Side-chain swaps in a nanobody designed against ribosomal protein uS8

The target is the bacterial small ribosomal subunit protein uS8: MGMTSDSIADLLTRIRNALMAEHLYVDVEHSKMREAIVKILKHKGFVAHYLVKEENRKRAMRVFLQYSDDRKPVIHQLKRVSKPSRRVYVSAAKIPYVFGNMGISVLSTSQGVMEGSLARSKNIGGELLCLVW

The starting nanobody, numbered sequentially rather than by an antibody scheme, is: QVQLQESGGGLVQAGGSLRLSCAAAGRTFSDLTFGWFRQAPGKEREFVGTMNAGRGRTYYADSVKGRFIISRDNAKNTVYLQMNSLKPEDTAVYYCAADSIEDPPYGGYPYWGQGTQVTVSS

Predicted complex (target, then binder):
């Protein structure tokens, strides 16, 4: 699997495709950045759980997907914002609200990767990685 | 920095019920995501279910879906595992695990309780 230009976009696409296929989980290559994003999604209830496993001396991540009672994905949309070709940075004051409290933003900040509401409460801006609702 | 303590294990007859408790301390309860795991003798530790901090959603392993229910009491900083319709194959040490959104990614759950034994007799 040669993903060379946007590892975050690849992660989001693999999750989206697995949700569309109604899979119980999706396996992706592990990285600290990918895990940081998935940890936020888990914390906010957009995904159910994840495991990190060593496989052939590489670390893989299994992300367990979340569906509502009528079998629709809890995640409605995954939108990549900042891209390697065009980075997007926002101040704390300009961190977007995503459908009020129904969605989230994810930022890379000087204090690490965090959800937008947390970054706003800490008065910290950063690179706006993605939106999830 | 998160202390977890399970309780409520014991001996029960097949078809019976038990409720396990997991008391959490050391961090803000709302910042924690919890998982329940179990390990039977001679087997690898297996995922049972999880409750995330945010939306209050739960997720269960297929082997326990419909029989086990995770809930929490925010006033007591406690997560529960209600186990119904117990079978001998549910016999295991049950562990509570937690992860904090305030910590960097760990590659799983960094905080674990000591475990509590559940034995289901036929």
């Amino acid at each position: 699997m040669g993903m060379t230009s946007d590892s975050i976009a690849d992660l989001l696409t693999r999750i989206r495709n697995a949700l569309m296929a109604e899979h119980l989980y999706v396996d992706v290559e592990h990285s600290k950045m990918r895990e940081a994003i998935v940890k936020i999604l888990k914390h906010k209830g957009f995904v159910a759980h994840y495991l990190v496993k060593e496989e052939n001396r590489k670390r893989a991540m299994r992300v367990f997907l979340q569906y509502s009672d009528d079998r629709k994905p809890v995640i409605h949309q995954l939108k990549r914002v900042s891209k390697p070709s065009r980075r997007v940075y926002v101040s704390a004051a300009k961190i977007p609200y995503v459908f009020g409290n129904m969605g989230i933003s994810v930022l890379s900040t000087s204090q690490g990767v965090m959800e937008g509401s947390l970054a706003r409460s800490k008065n910290i801006g950063g690179e706006l990685l993605c939106l999830v609702w | 920095q998160v202390q977890l303590q399970e309780s409520g294990g014991g001996l029960v007859q097949a078809g019976g019920s038990l409720r396990l408790s997991c008391a959490a301390a050391g961090r803000t309860f709302s910042d924690l995501t919890f998982g329940w795991f179990r390990q039977a003798p001679g087997k690898e530790r297996e995922f049972v279910g999880t409750m995330n901090a945010g939306r209050g959603r739960t997720y269960y392993a297929d082997s326990v879906k419909g029989r086990f229910i995770i809930s929490r009491d925010n006033a007591k900083n406690t997560v529960y595992l209600q186990m119904n319709s117990l079978k001998p194959e549910d016999t295991a040490v049950y562990y509570c695990a937690a992860d904090s959104i305030e910590d960097p990614p760990y590659g799983g759950y960094p905080y674990w309780g000591q475990g509590t034994q559940v034995t289901v007799s036929s």

All structures and statements about binding here come from computation, not from measurement.

The first variant puts asparagine in place of the binder's Asp103, a CDR3 residue whose backbone hydrogen-bonds to the target's Lys39. The swap is expected to hurt, so the starting design remains the baseline, the design against which each variant is judged. The variant cannot be placed reliably on the target. Asparagine keeps the shape of aspartate but drops its charge, which may matter near a lysine or help hold the loop in shape.

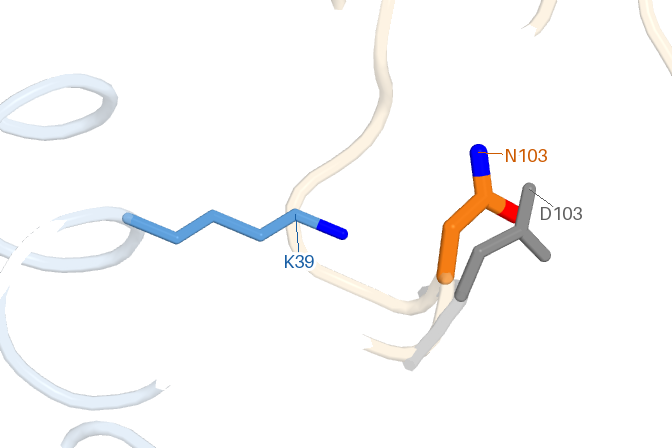
Asparagine in place of Asp103 near the target's Lys39, with the old side chain gray, the new one orange and target residues blue. Throughout, dashed lines are the polar contacts of just the one model drawn; the text counts only contacts that most of the models share.

Also in CDR3, alanine goes in place of Ile101, which rests against the target's helical residues Lys39, Ile40 and His43. Predicted binding is about the same, and the baseline stands. Ala101 touches only His43, but its backbone now hydrogen-bonds to that residue. The new bond may offset the lost packing, or the bulk of isoleucine may contribute little.

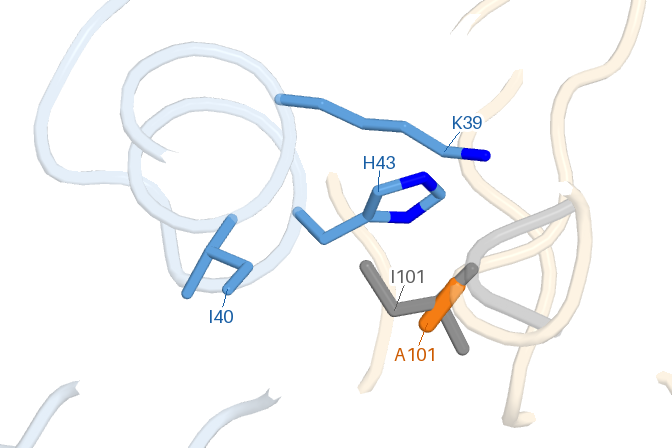
Alanine in place of Ile101, with the target's Lys39, Ile40 and His43.

The next variant has valine in place of Tyr109, a CDR3 residue that only grazes the target's Lys42 and His49. The calculation disfavors it, and it is dropped. No dependable pose emerges, and such faint original contacts hardly explain why. Valine lacks both the reach and the hydroxyl of tyrosine, and either could matter to the interface or the loop.

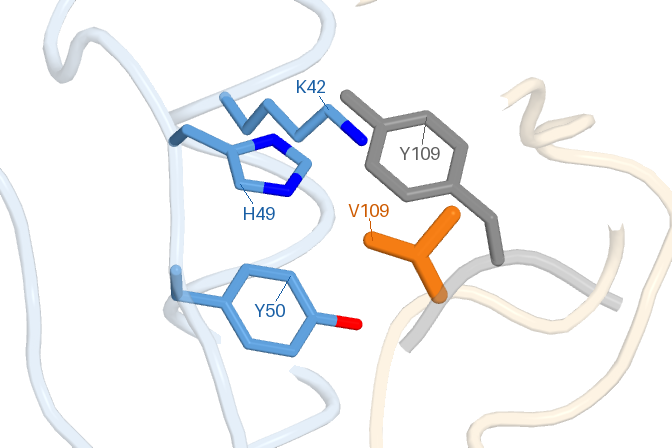
Valine in place of Tyr109, with the target's Lys42, His49 and Tyr50.

In CDR2, glutamate goes in place of Asn52, which lies against Gly45 in a target loop. This variant is predicted to bind worse and is set aside. Its position on the target is uncertain. Contact with a glycine means a close approach to the target's backbone, where a longer, charged side chain is plausibly hard to accommodate.

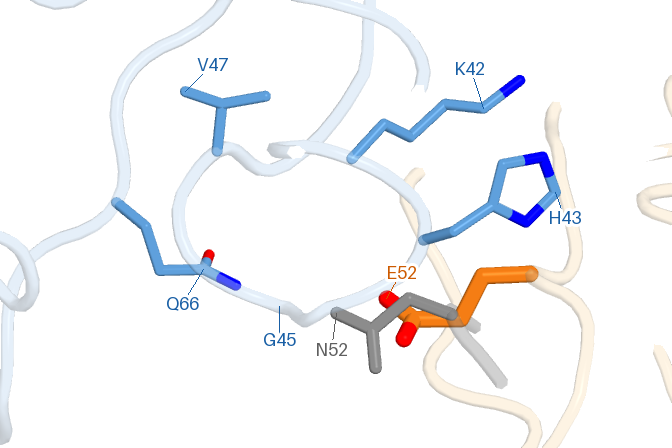
Glutamate in place of Asn52, with the target's Lys42, His43 and Gly45.

Back in CDR3, tyrosine goes in place of Ile101, the residue lying against the target's Lys39, Ile40 and His43. The swap is expected to hurt, leaving the baseline unchanged. The model finds no convincing arrangement for the complex. Since alanine is tolerated here, the likely trouble is a ring too large for the space beside the helix.

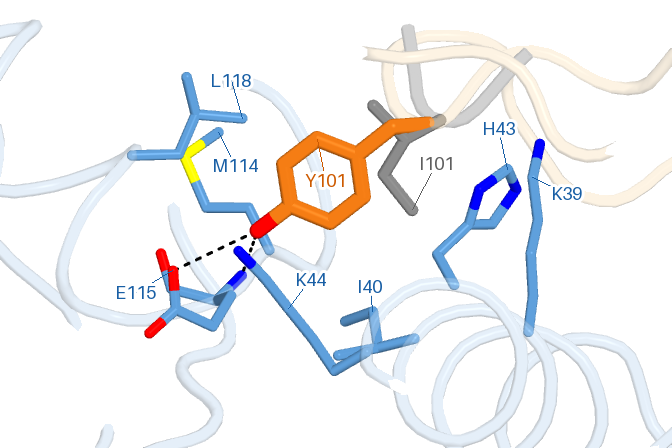
Tyrosine in place of Ile101, with target residues including Lys39, Ile40, His43 and Leu118.

Another variant carries tyrosine in place of Arg57, a CDR2 residue touching the target's Gln66 and Val74. The calculation favors it, and it becomes the baseline. Tyr57 settles against the target's Gly45 instead. Elsewhere, the binder's Thr50 meets His49 and its Asn52 hydrogen-bonds to the backbone of His43, while its Ala53 leaves His43 and its Ile101 leaves Lys39. A neutral ring may suit this lysine-rich face better than a positive charge does, although the wider rearrangement could also contribute.

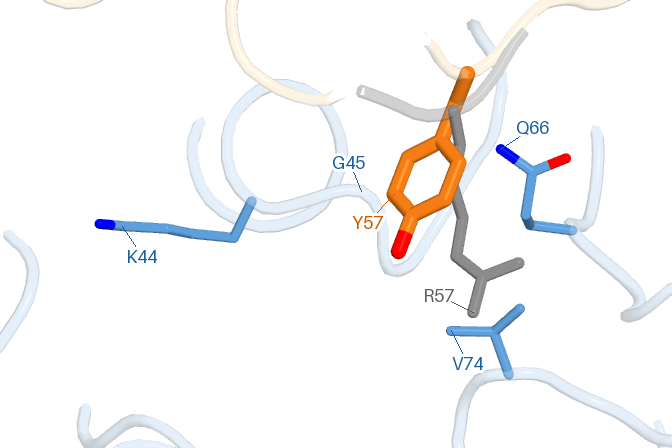
Tyrosine in place of Arg57, with the target's Gly45, Gln66 and Val74.

Four swaps now arrive together. In CDR1, tyrosine goes in place of Asp31, which brushes the target's His43. CDR2 receives glutamate in place of Ala53, which has no consistent contact, tryptophan in place of Tyr57, which touches Gly45, and phenylalanine in place of Tyr59, which touches Ala48 and Phe64. The combination is predicted to bind far better, and all four enter the baseline.

Tyr31 reaches the target's Leu118, and Glu53 lies against His43, joined to it by a backbone-to-backbone hydrogen bond. Trp57 covers Gln66, Ser68 and Val74, while Phe59 adds His49 to the old partners at its position. The binder's Ser30 gains a backbone hydrogen bond to His43 and its Thr50 meets Lys42. Its Asn52 trades hydrogen bonds to the backbone of Lys42 and His43 for contact with Gly45. Broader nonpolar packing is a reasonable explanation, but this variant cannot credit any one swap.

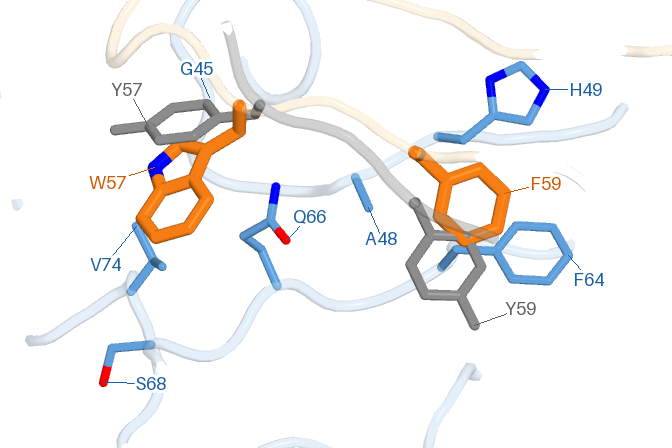
Phenylalanine in place of Tyr59 and tryptophan in place of Tyr57, with target residues including Ala48, His49, Phe64, Gln66 and Val74.

The following variant restores tyrosine in place of Trp57, whose rings span the target's Gln66, Ser68 and Val74. This is expected to help, and the baseline takes it up. Tyr57 keeps Gln66 and Val74 and gives up Ser68. The contacts alone do not explain the gain, though the smaller ring may fit more comfortably. Evidently a successful group of swaps can include one that is not the best choice for its position.

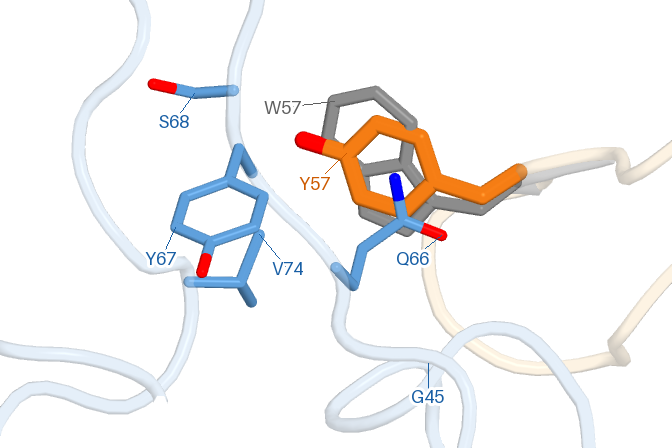
Tyrosine in place of Trp57, with the target's Gln66, Ser68 and Val74.

In CDR3, phenylalanine goes in place of Tyr106, which makes only glancing contact with the target's Glu35. The calculation sees no real difference, so tyrosine stays. Phe106 is just as peripheral, suggesting that the hydroxyl does little here. A salt bridge appears between the binder's Glu102 and the target's Lys122, without any net predicted benefit.

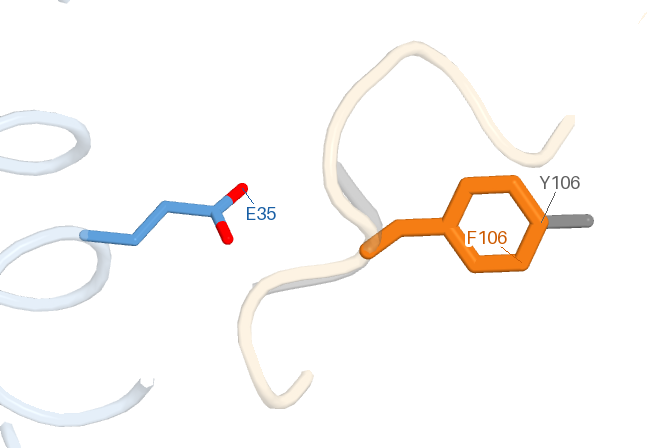
Phenylalanine in place of Tyr106, with the target's Glu35.

Another combination alters CDR1 and CDR2. Proline goes in place of Ser30 and phenylalanine in place of Gly54, both old residues using their backbones to hydrogen-bond to the target's His43. Glycine goes in place of Leu32, which skims His43, and methionine in place of Phe59, which lies against Ala48, His49 and Phe64. The calculation strongly disfavors the set, and none of it is kept.

Pro30 makes no lasting contact, Gly32 still skims His43, and Phe54 touches Lys44 without the bond to His43. Met59 keeps Ala48 and Phe64 but exchanges His49 for Leu24. The binder's Tyr31 loses Leu118 and its Thr50 loses Lys42, although Asn52 regains its bonds to the target's backbone and Tyr57 meets Gly45. Proline restricts a backbone and glycine frees it, so adding and moving such residues may reshape the loops around His43. The individual effects cannot be separated.

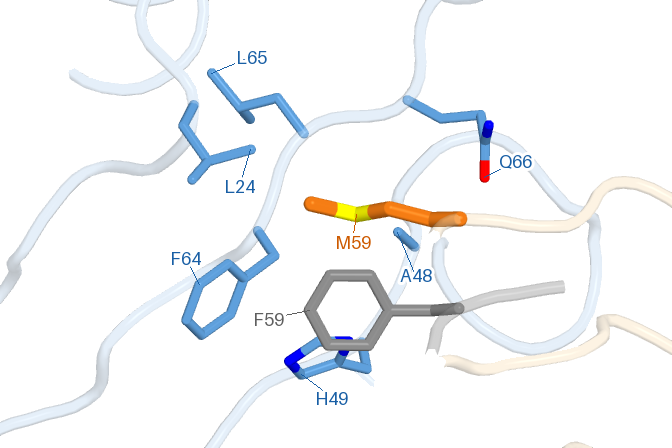
Methionine in place of Phe59, with target residues including Leu24, Ala48, His49 and Phe64.

A single swap then returns aspartate in place of Tyr31, whose ring meets the target's helical Leu118. The variant is predicted to bind worse, so Tyr31 is retained. Asp31 only brushes His43, and a new hydrogen bond from the binder's Thr33 to His43 does not compensate. This isolates one of the earlier combined swaps and suggests that the ring supplies nonpolar contact that a short, charged side chain cannot.

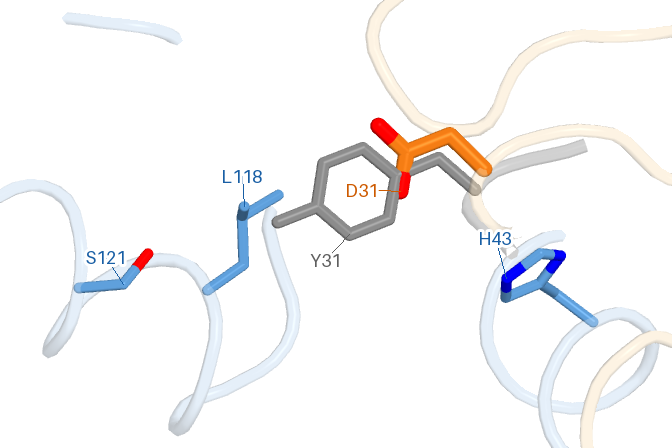
Aspartate in place of Tyr31, with the target's His43, Leu118 and Ser121.

Tyrosine in place of Ile101 is tried again on the current baseline, where the isoleucine touches the target's His43 and Leu118. It is expected to hurt badly and is discarded. Tyr101 contacts Ile40, His43, Lys44, Glu115 and Leu118. The binder's Thr33 gains a hydrogen bond to His43, but its Asp99 no longer packs against Lys39. A ring wedged between these helical segments probably displaces CDR3, so touching more of the target need not mean fitting it better.

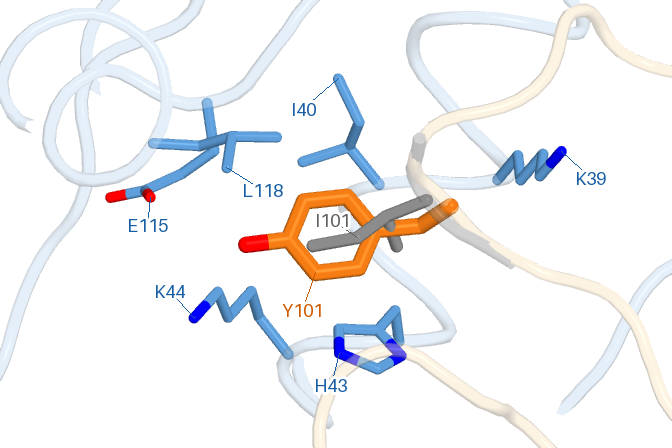
Tyrosine in place of Ile101, with target residues including Ile40, His43, Lys44, Glu115 and Leu118.

The next variant spans all three CDRs. It has aspartate in place of Tyr31, which touches the target's Leu118, and tyrosine in place of Phe59, which touches Ala48, His49 and Phe64. It also has glutamate in place of Asp103, whose backbone bonds to Lys39, and serine in place of Pro105, which rests on Glu35 and Ala36. Predicted binding is far worse, and the baseline holds. There is no trustworthy pose from which to read contacts. Asp31 is already disfavored alone, and losing the proline might loosen CDR3, but the share of each swap is unknown.

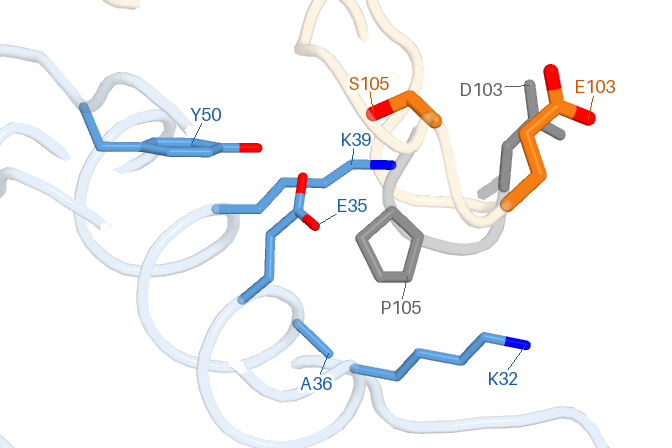
Serine in place of Pro105 and glutamate in place of Asp103, laid onto the baseline's pose, with target residues including Glu35, Ala36 and Lys39.

In CDR1, glutamine goes in place of Leu32, which has only marginal contact with the target's His43. The swap is expected neither to help nor to hurt, and leucine remains. Gln32 is equally marginal, and the salt bridge from the binder's Glu102 to the target's Lys122 appears again. This side chain probably lies too far from the target for its polarity to matter much.

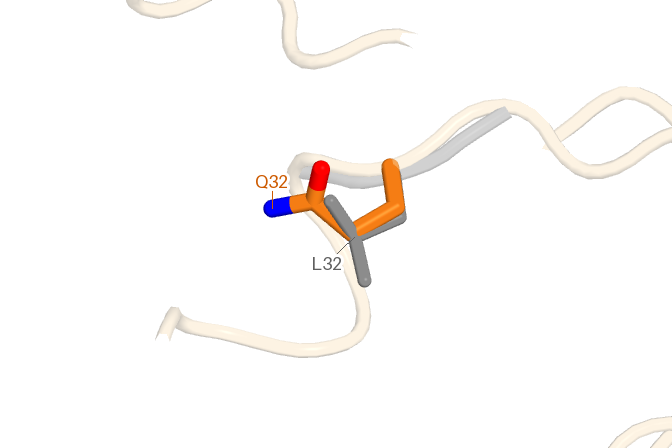
Glutamine in place of Leu32, with no target residue close enough to be drawn.

In CDR3, phenylalanine goes in place of Tyr109, which in this baseline hydrogen-bonds to the target's Lys42. The calculation disfavors the swap, and tyrosine stays. Phe109 only grazes Lys42 and His49, and the binder's Thr50 loses its packing against Lys42, though its Thr33 gains a hydrogen bond to His43. Because the ring is preserved, the result points to the hydroxyl, which valine also lacks.

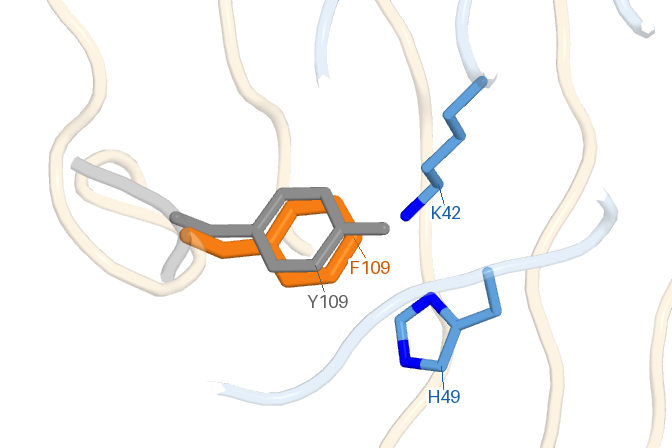
Phenylalanine in place of Tyr109, with the target's Lys42 and His49.

The best design overall has tyrosine in place of Asp31, glutamate in place of Ala53, tyrosine in place of Arg57 and phenylalanine in place of Tyr59. It is predicted to bind far better than the start, with a confidently modelled interface.

Its sequence is: QVQLQESGGGLVQAGGSLRLSCAAAGRTFSYLTFGWFRQAPGKEREFVGTMNEGRGYTFYADSVKGRFIISRDNAKNTVYLQMNSLKPEDTAVYYCAADSIEDPPYGGYPYWGQGTQVTVSS

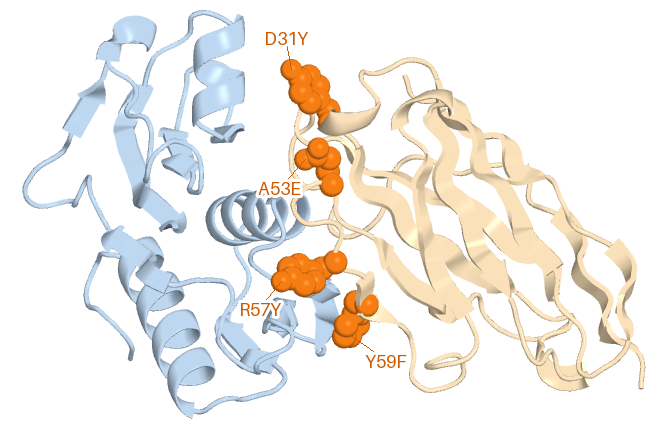
The whole final complex, with the target pale blue, the binder pale orange and the side chains that differ from the start as orange spheres.

The predictions favor a binder that grips the target's helix from Glu35 to His43 largely through backbone hydrogen bonds. Binder positions 100, 103 and 104 bond this way to Lys39, position 107 to Glu35, and positions 30, 53 and 54 to His43. Polar side chains complete the grip, with Asp99 forming a salt bridge to Lys39 and the hydroxyls of Thr50 and Tyr109 bonding to Lys42.

Around that helix, the calculation favors aromatic rings: the binder's Tyr31 against the target's Leu118, and Tyr57, in preference to arginine or tryptophan, against Gln66 and Val74. The binder's Phe59 covers Ala48, His49 and Phe64, though neither it nor Glu53 is tested alone. Position 101 appears to want a small or medium nonpolar side chain, while positions 32 and 106 tolerate the swaps tried singly there. The predictions argue against tyrosine at 101, glutamate at 52, asparagine at 103, aspartate at 31 and loss of the hydroxyl at 109, and, less certainly, against disturbing the glycine and proline pattern of the contacting loops.